# Side-chain swaps in a minibinder against a Rhodocyclales thioredoxin-like protein

The target is a thioredoxin-like fold domain-containing protein from Rhodocyclales.

Target sequence: MVRKVAAILACVPMALSAAPPMQPKAMETLPQATNLARDAATMREKRMPMLVLYSQHGCHFCATARSYLAPMAAAEIRGRHVLFRQIDIDSDAGLVDFSGTQSSHRAVAKAQKASFTPTVRLFDADGRAIGEDIVGLRLEDFYGLYVDNAIAQARRHMGASD

Starting binder sequence: NMTRADIVFNESVAKLKQLIAKLARGELKDEDIEKFMDEVARQFKKNGVVEADAINILLILGAQYDLKYGEGAFEFEKRLKIIEEIFAEN

In silico complex, binder last:
């Protein structure tokens, strides 16, 4: 699990100076996943992928990831391009999985082999991962670009027009 | 304002920066490095820093070190194992 983090260590082009999160409290979270099977039906209907942020409580860099992702999710409130969901890997809150089976956030994340936070993964309507995970936040200045590229790839996979 | 987590972050980052500075000056033997990383990882755990955040700090600092001294110079996998072992302890 944690070994995937090591594979991401790449060239860092700029000084490491993080700006404070600009996001107000109302934009601190993404919509939590509650029913992935129902979400999948929407994804098929609208030909759109799902973006999952895997998070956990007390995770400093998860909050940083949300500061980039939450504005994107708010812009998608009309549901035209990407469905945004959060899964908390440390939570026993209920979650119906892609197969329609009642489960929990913790159990679904474990089954999906998503143990490191923050992690972003794109899914098609069959619950299959699209492309590579975006793991960690080592290149914060490029995080938005990585997410935009992953979304574009996932939308092409779903046959969505720009 | 600053939370306990924020204070722990700053202290942990400062300690890691101190280690990196000593490595860059060649002041440490391998056994000294392992002992120091063990102490730092235990400080992270004691102070309530989640493992994921500790690893992200290591990723950020290791990337900066490698940018300056060459790819792989920080030996990220070696340092990561210490964090993983300490956090795996009860």
């Amino acid at each position: 699990m944690v070994r995937k983090v090591a594979a991401i260590l790449a060239c860092v082009p700029m000084a490491l100076s993080a700006a404070p999160p600009m996001q107000p409290k109302a934009m601190e979270t993404l919509p939590q996943a509650t029913n992935l099977a129902r979400d999948a039906a929407t994804m098929r209907e609208k030909r759109m992928p799902m973006l999952v942020l895997y998070s956990q409580h007390g995770c400093h860099f998860c909050a940083t990831a949300r500061s980039y992702l939450a504005p994107m999710a708010a812009a998608e409130i009309r549901g035209r391009h990407v469905l945004f969901r959060q899964i908390d890997i440390d939570s026993d809150a209920g979650l119906v999985d892609f197969s329609g089976t009642q489960s929990s956030h913790r159990a679904v994340a474990k089954a999906q082999k998503a143990s490191f936070t923050p992690t972003v993964r794109l899914f098609d309507a069959d619950g299959r991962a699209i492309g590579e995970d975006i793991v960690g936040l080592r290149l914060e200045d490029f995080y938005g670009l990585y997410v935009d590229n992953a979304i574009a790839q996932a939308r092409r996979h779903m046959g969505a027009s720009d | 304002n600053m939370t306990r987590a924020d204070i722990v972050f700053n202290e942990s980052v400062a300690k890691l920066k101190q280690l990196i500075a000593k490595l860059a000056r060649g002041e440490l033997k391998d056994e000294d490095i392992e002992k120091f990383m063990d102490e730092v990882a235990r400080q992270f755990k004691k102070n309530g820093v989640v493992e994921a955040d500790a690893i992200n700090i290591l990723l950020i600092l290791g990337a900066q070190y490698d940018l300056k001294y060459g790819e792989g110079a920080f030996e990220f996998e070696k340092r990561l194992k210490i964090i993983e072992e300490i956090f795996a302890e009860n």

All structures and binding outcomes here are computational predictions, and none has been measured.

## 1. Binder positions 55, 64 and 77

The first mutant changes isoleucine 55 to proline, glutamine 64 to arginine and glutamate 77 to alanine. In helix 3, Ile55 lies against target Val2 and Phe116, while Gln64 has no regular partner; Glu77, in helix 4, grazes target Arg3 and Ala6.

The swaps are expected to reduce affinity sharply, and the starting design remains the incumbent, the best so far. No reliable complex emerges. Proline could disrupt helix 3, but its effect is not isolated.

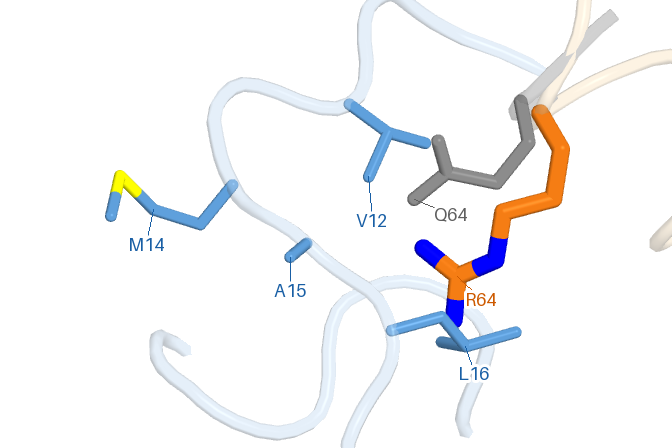
Glutamine 64 to arginine, overlaid on the earlier pose near target Val12, Met14, Ala15 and Leu16, with the old side chain gray, the new one orange and target residues blue. Only one of the repeated predictions is pictured each time, with dashes for its possible hydrogen bonds; only those that persist from model to model count as bonds in the text.

## 2. Binder position 56

This mutant swaps asparagine 56 to alanine in helix 3, where Asn56 contacts target Phe61 and Phe116.

The result is a large predicted loss, and the swap is dropped. The binding position becomes uncertain, perhaps because a methyl group cannot fill the space beside these aromatic rings.

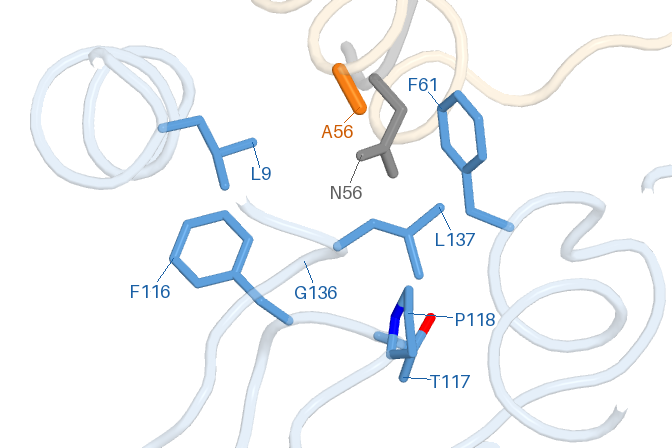
Asparagine 56 to alanine, with target Phe61, Phe116 and Thr117.

## 3. Binder position 53

The next swap is aspartate 53 to alanine. From helix 3, Asp53 touches target Cys59, His60 and Phe61 and hydrogen-bonds to the backbone of His60 and Phe61.

Binding is predicted to diminish greatly, so Asp53 stays. The mutant has no dependable placement. A carboxylate suits exposed backbone NH groups, and alanine probably leaves them without a partner.

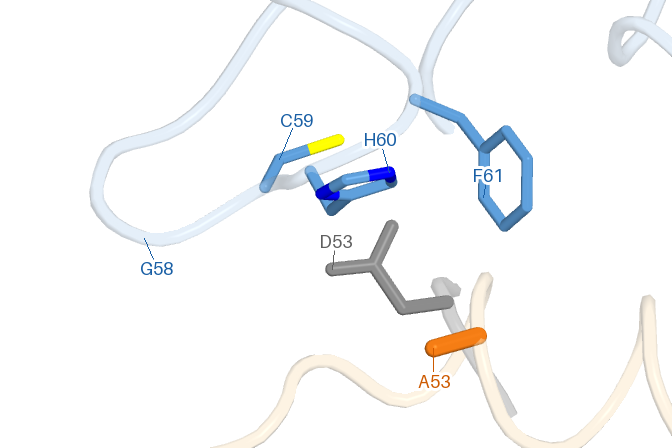
Aspartate 53 to alanine, overlaid on the earlier pose beside target Cys59, His60 and Phe61.

## 4. Binder position 59

Here the change is leucine 59 to lysine, at a helix 3 site resting on target Val5 and Leu9.

This mutant is expected to be a much weaker binder and is set aside. Its docking is unresolved; a charge likely fits poorly among nonpolar neighbors.

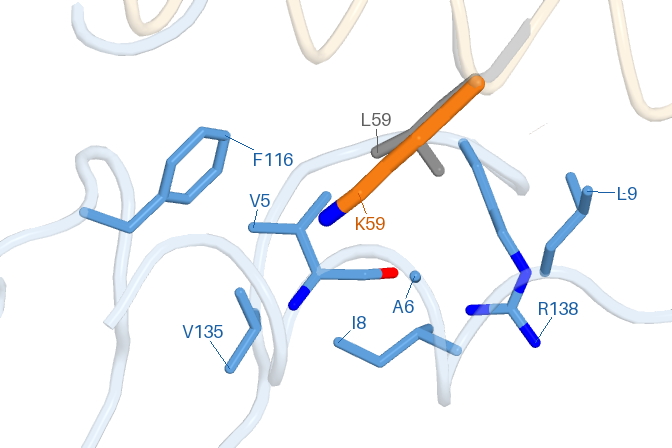
Leucine 59 to lysine, overlaid on the earlier pose near target Val5, Leu9 and Phe116.

## 5. Binder position 59

The same residue, still against target Val5 and Leu9, changes from leucine 59 to methionine.

The swap is predicted to boost binding greatly, and the mutant becomes the incumbent. The binder shifts, placing Met59 on target Phe116. Binder Asp6 and Asp53 gain hydrogen bonds to target His60, and binder Ala63 meets target Leu139. Binder Phe76 and Leu80 release target Ala6 and Val2, respectively. Methionine is flexible like lysine but uncharged, which may let it settle against the aromatic ring.

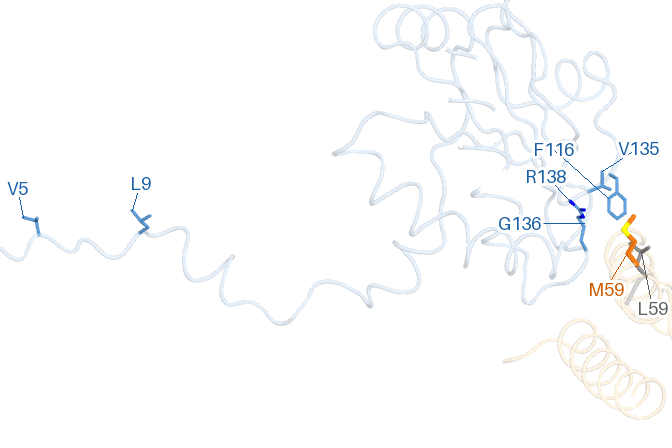
Leucine 59 to methionine, with target Val5, Leu9, Phe116 and Val135.

## 6. Binder positions 6, 9 and 53

This mutant combines aspartate 6 to lysine, phenylalanine 9 to isoleucine and aspartate 53 to histidine. In helix 1, Asp6 hydrogen-bonds to target His60, and Phe9 covers target His60 and Phe61. Asp53 holds the backbone of both and also bonds to the His60 side chain.

The set is predicted to be very harmful and is discarded. No clear binding mode remains. Each swap alters a partner of target His60, so the cause cannot be narrowed to one.

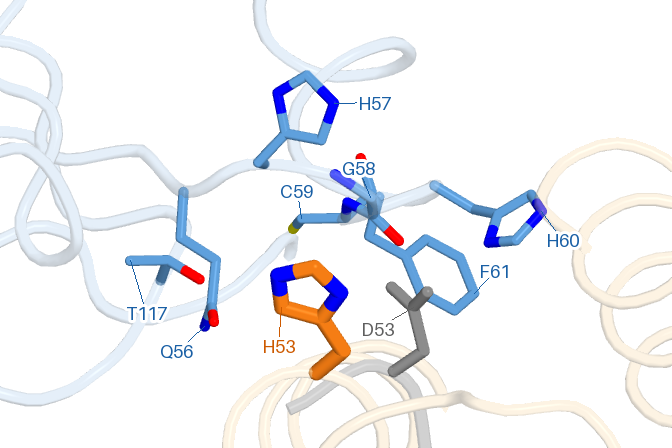
Aspartate 53 to histidine, overlaid on the earlier pose beside target Cys59, His60 and Phe61.

## 7. Binder positions 6, 56 and 60

The swaps are aspartate 6 to glutamine, asparagine 56 to tyrosine and isoleucine 60 to phenylalanine. Asp6 bonds to target His60. Asn56 contacts target Phe61 and Phe116 and bonds to the Thr117 backbone, while Ile60, in helix 3, leans on target Phe61.

Predicted affinity falls steeply, leaving the incumbent in place. The complex is poorly defined. The added rings may crowd target Phe61, though the change at position 6 could also contribute.

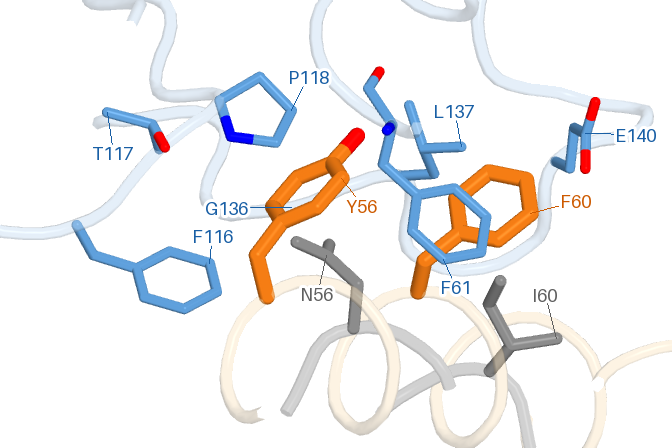
Asparagine 56 to tyrosine and isoleucine 60 to phenylalanine, overlaid on the earlier pose near target Phe61, Phe116 and Leu137.

## 8. Binder positions 52, 58 and 88

This mutant carries alanine 52 to histidine, leucine 58 to alanine and alanine 88 to glutamate. Ala52, in helix 3, touches target Phe116; Leu58 and Ala88 make no lasting target contact.

Together they are expected to enhance affinity, and all enter the incumbent. His52 keeps the Phe116 contact and hydrogen-bonds to target Gln56 and Thr117, including the Thr117 backbone. Binder Asn56 moves its backbone bond from target Thr117 to Leu137, binder Val49 meets target His60, and binder Ala63 leaves target Leu139. A ring that both packs and hydrogen-bonds is a plausible explanation, since Ala58 and Glu88 stay off the interface, but His52 is not tested alone.

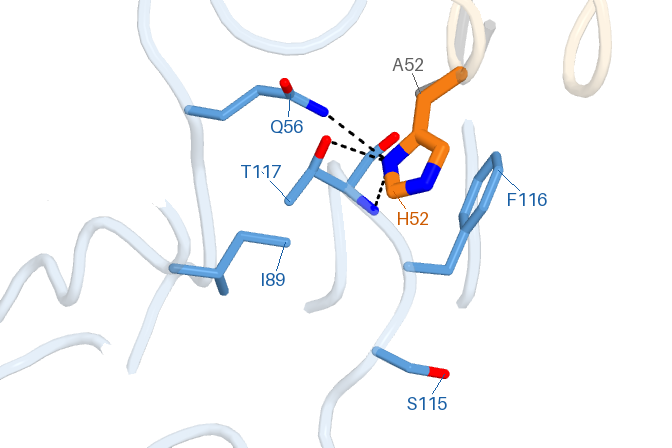
Alanine 52 to histidine, with target Gln56, Phe116 and Thr117.

## 9. Binder position 53

Swapping aspartate 53 to phenylalanine replaces the carboxylate bonded to target His60 and Phe61 with a nonpolar ring.

A large predicted loss follows, and the swap is not kept. The binder has no trustworthy placement. As with alanine, the hydrogen bonds are unavailable, and extra bulk apparently cannot compensate.

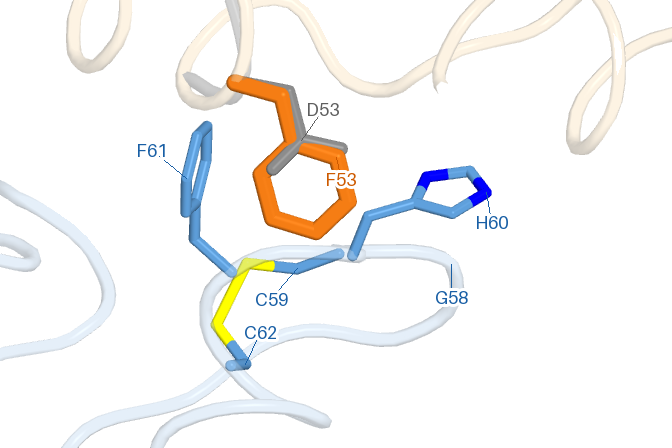
Aspartate 53 to phenylalanine, overlaid on the earlier pose beside target Cys59, His60 and Phe61.

## 10. Binder position 5

This mutant changes alanine 5 to leucine in helix 1, where Ala5 only brushes target His60.

It is expected to be a far weaker binder, so Ala5 remains. No convincing complex forms. So light a contact explains little, although leucine may need more room than the site offers.

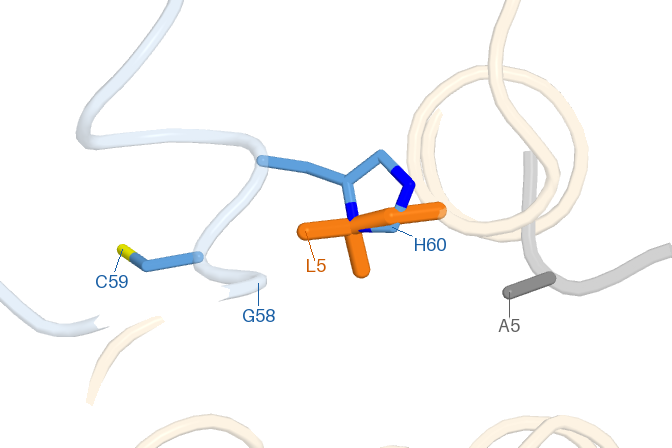
Alanine 5 to leucine, overlaid on the earlier pose near target Gly58, Cys59 and His60.

## 11. Binder position 64

The swap is glutamine 64 to histidine. In the incumbent, Gln64 rests against target Leu139.

Histidine is predicted to be helpful and is carried forward. His64 retains that contact and hydrogen-bonds to target Glu140. Binder Ile60 and Ala63 reach target Leu137 and Arg138, respectively. Binder Asn56 returns from the target Leu137 backbone to that of Thr117, and binder Val49 loosens from target His60. The imidazole probably suits this loop by offering a flat face to leucine and a donor to glutamate.

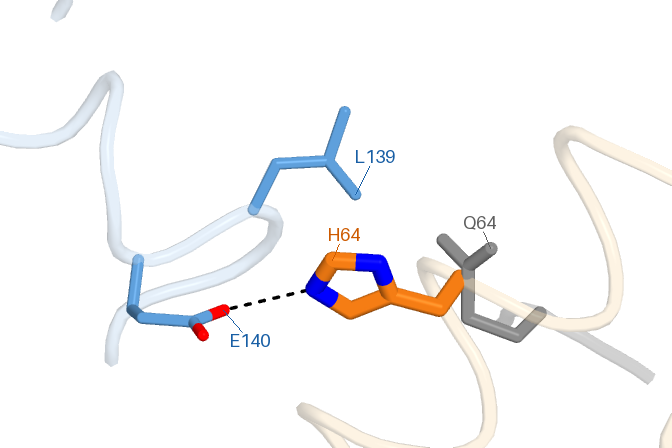
Glutamine 64 to histidine, with target Leu139 and Glu140.

## 12. Binder position 53

Next comes aspartate 53 to tyrosine, at the residue that contacts target Cys59 and bonds to His60 and Phe61.

The swap is expected to reduce affinity severely, and the incumbent stands. The docking is indeterminate. Tyrosine can hydrogen-bond, but its hydroxyl likely sits too far out to replace the short carboxylate.

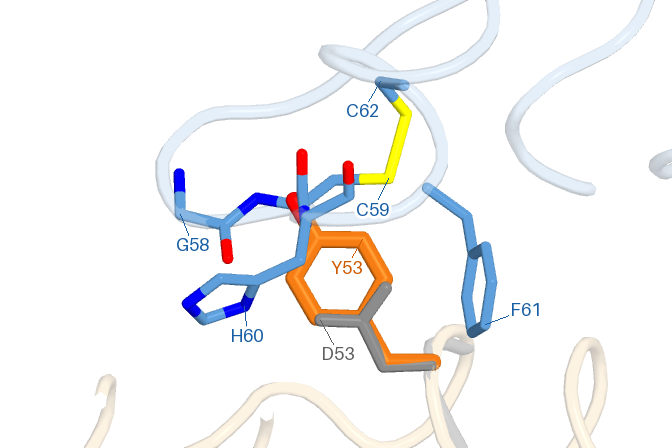
Aspartate 53 to tyrosine, overlaid on the earlier pose beside target Cys59, His60 and Phe61.

## 13. Binder positions 9, 49 and 55

This mutant joins phenylalanine 9 to arginine, valine 49 to isoleucine and isoleucine 55 to valine. Phe9 covers target His60 and Phe61, the loop residue Val49 skims target His60, and Ile55 touches target Phe116.

The combination is predicted to diminish binding markedly and is dropped. Its placement is unreliable. Replacing an aromatic contact with a charge is the most drastic change, but the milder swaps cannot be cleared.

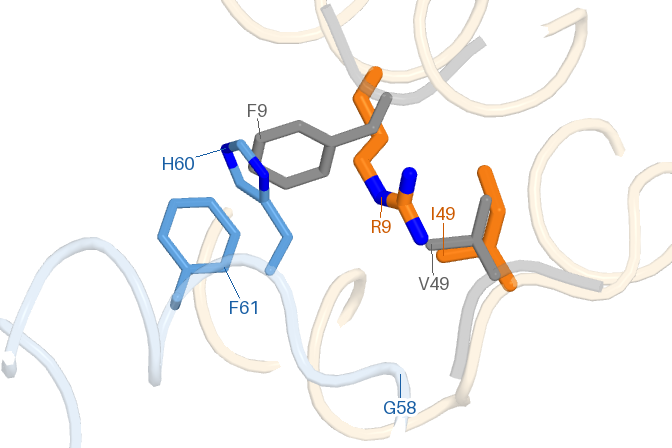
Phenylalanine 9 to arginine and valine 49 to isoleucine, with target Gly58, His60 and Phe61.

## 14. Binder positions 53, 55 and 63

The swaps are aspartate 53 to tyrosine, isoleucine 55 to leucine and alanine 63 to serine. Asp53 bonds to target His60 and Phe61, Ile55 meets target Phe116, and Ala63 sits against target Arg138 and Leu139.

The predicted loss is large, and none is retained. No settled complex results. Tyr53 alone has a similar effect, so little can be learned about Leu55 or Ser63.

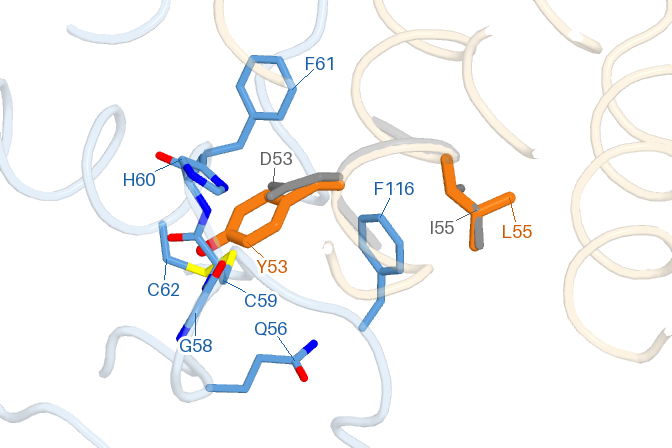
Aspartate 53 to tyrosine and isoleucine 55 to leucine, overlaid on the earlier pose near target His60, Phe61 and Phe116.

## 15. Binder positions 9, 52 and 63

This mutant has phenylalanine 9 to glutamine, histidine 52 to valine and alanine 63 to tryptophan. Phe9 lies on target His60 and Phe61, His52 engages target Gln56, Phe116 and Thr117, and Ala63 adjoins target Arg138 and Leu139.

A much weaker binder is expected, so the incumbent is unchanged. The binding mode is unclear. Lost aromatic packing, missing histidine hydrogen bonds and crowding by tryptophan could each contribute.

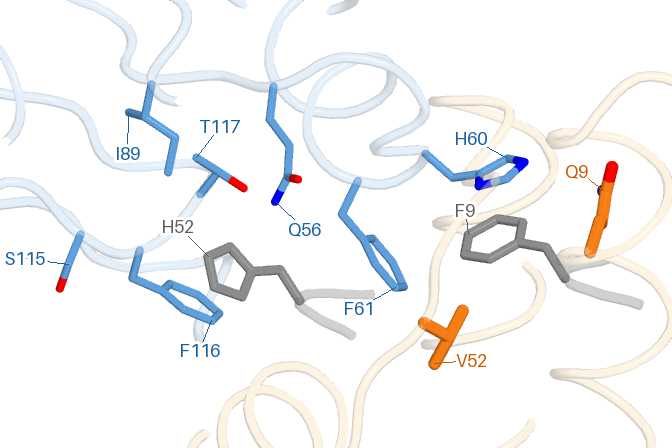
Histidine 52 to valine and phenylalanine 9 to glutamine, overlaid on the earlier pose near target Gln56, His60, Phe61 and Thr117.

## 16. Binder positions 9, 50 and 56

The changes are phenylalanine 9 to methionine, valine 50 to serine and asparagine 56 to threonine. Phe9 contacts target His60 and Phe61, and the loop residue Val50 touches target Gly58 and Cys59. Asn56 meets target Phe61 and Phe116 and bonds to the Thr117 backbone.

These swaps are predicted to be highly harmful and are discarded. The model finds no firm placement. Threonine may lack the reach of asparagine, but the other swaps also alter packing.

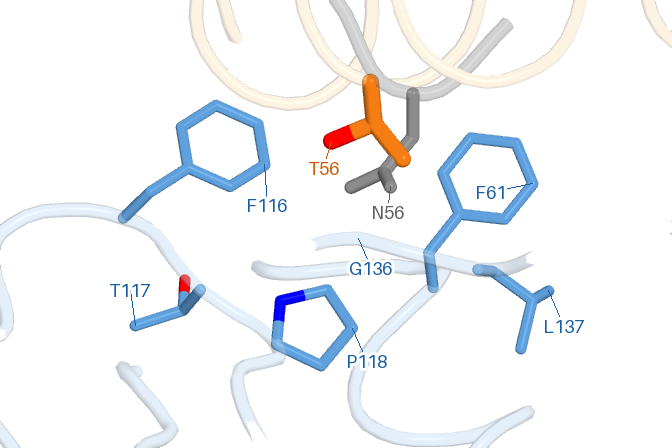
Asparagine 56 to threonine, with target Phe61, Phe116 and Thr117.

## 17. Binder position 6

Swapping aspartate 6 to glutamate lengthens the acid that hydrogen-bonds to target His60.

This is expected to reduce affinity, and Asp6 is kept. Glu6 only grazes His60, and the binder shifts. Binder Asn56 loses target Phe116 and trades the Thr117 backbone for that of Leu137, while binder Ile60 leaves target Leu137. Since the charge is unchanged, side-chain length probably matters.

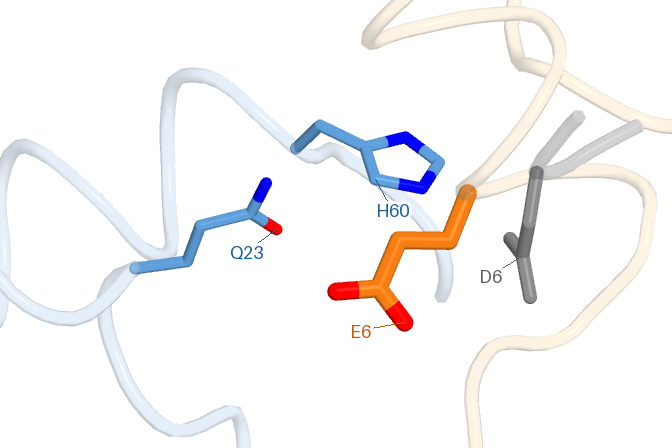
Aspartate 6 to glutamate, with target Gln23 and His60.

## 18. Binder position 67

The swap is leucine 67 to glutamine, at a helix 3 site touching target Leu139.

It is predicted to be harmless but brings no clear gain, so Leu67 stays. Gln67 keeps the same contact, suggesting that this position tolerates a polar side chain of similar size.

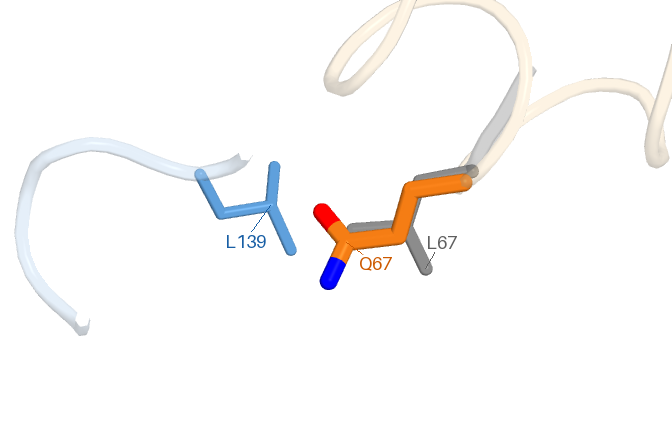
Leucine 67 to glutamine, with target Leu139.

## The final design and what the target favors

The best design is mutant 11, which carries His52, Ala58, Met59, His64 and Glu88. It has a confidently modelled interface and is expected to be a much stronger binder than the starting design.

Final binder sequence: NMTRADIVFNESVAKLKQLIAKLARGELKDEDIEKFMDEVARQFKKNGVVEHDAINIAMILGAHYDLKYGEGAFEFEKRLKIIEEIFEEN

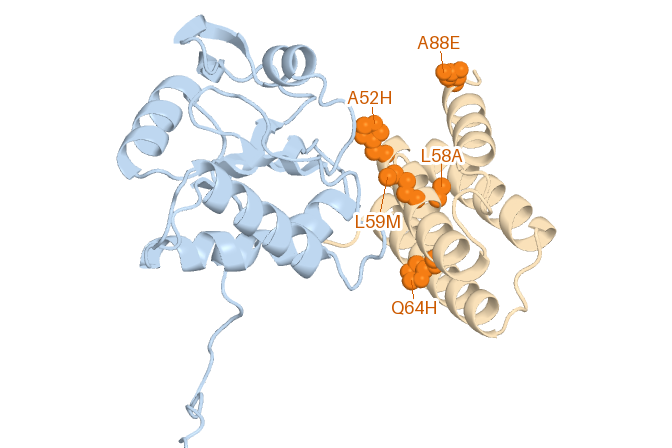
The final complex, with the target pale blue, the binder pale orange and side chains that differ from the start as orange spheres.

Around target His60 and Phe61, the predictions favor short acids on the binder: Asp53 for the backbone and Asp6 for the histidine. Binder Phe9, Val50, Ile57 and Ile60 supply nonpolar packing in this region, although none is tested alone.

At target Phe116 and Thr117, they favor flexible, uncharged Met59, which also reaches target Val135, and the compact amide of Asn56. Binder Ile55 adds packing, and His52 probably helps through hydrogen bonds. At target Leu139 and Glu140, they favor binder His64, while position 67 accepts leucine or glutamine. Contacts with the target's N-terminal segment appear dispensable.

The predictions argue against alanine or aromatic rings at binder position 53, alanine at 56, lysine at 59, a longer acid at 6 and the bulk of leucine at 5.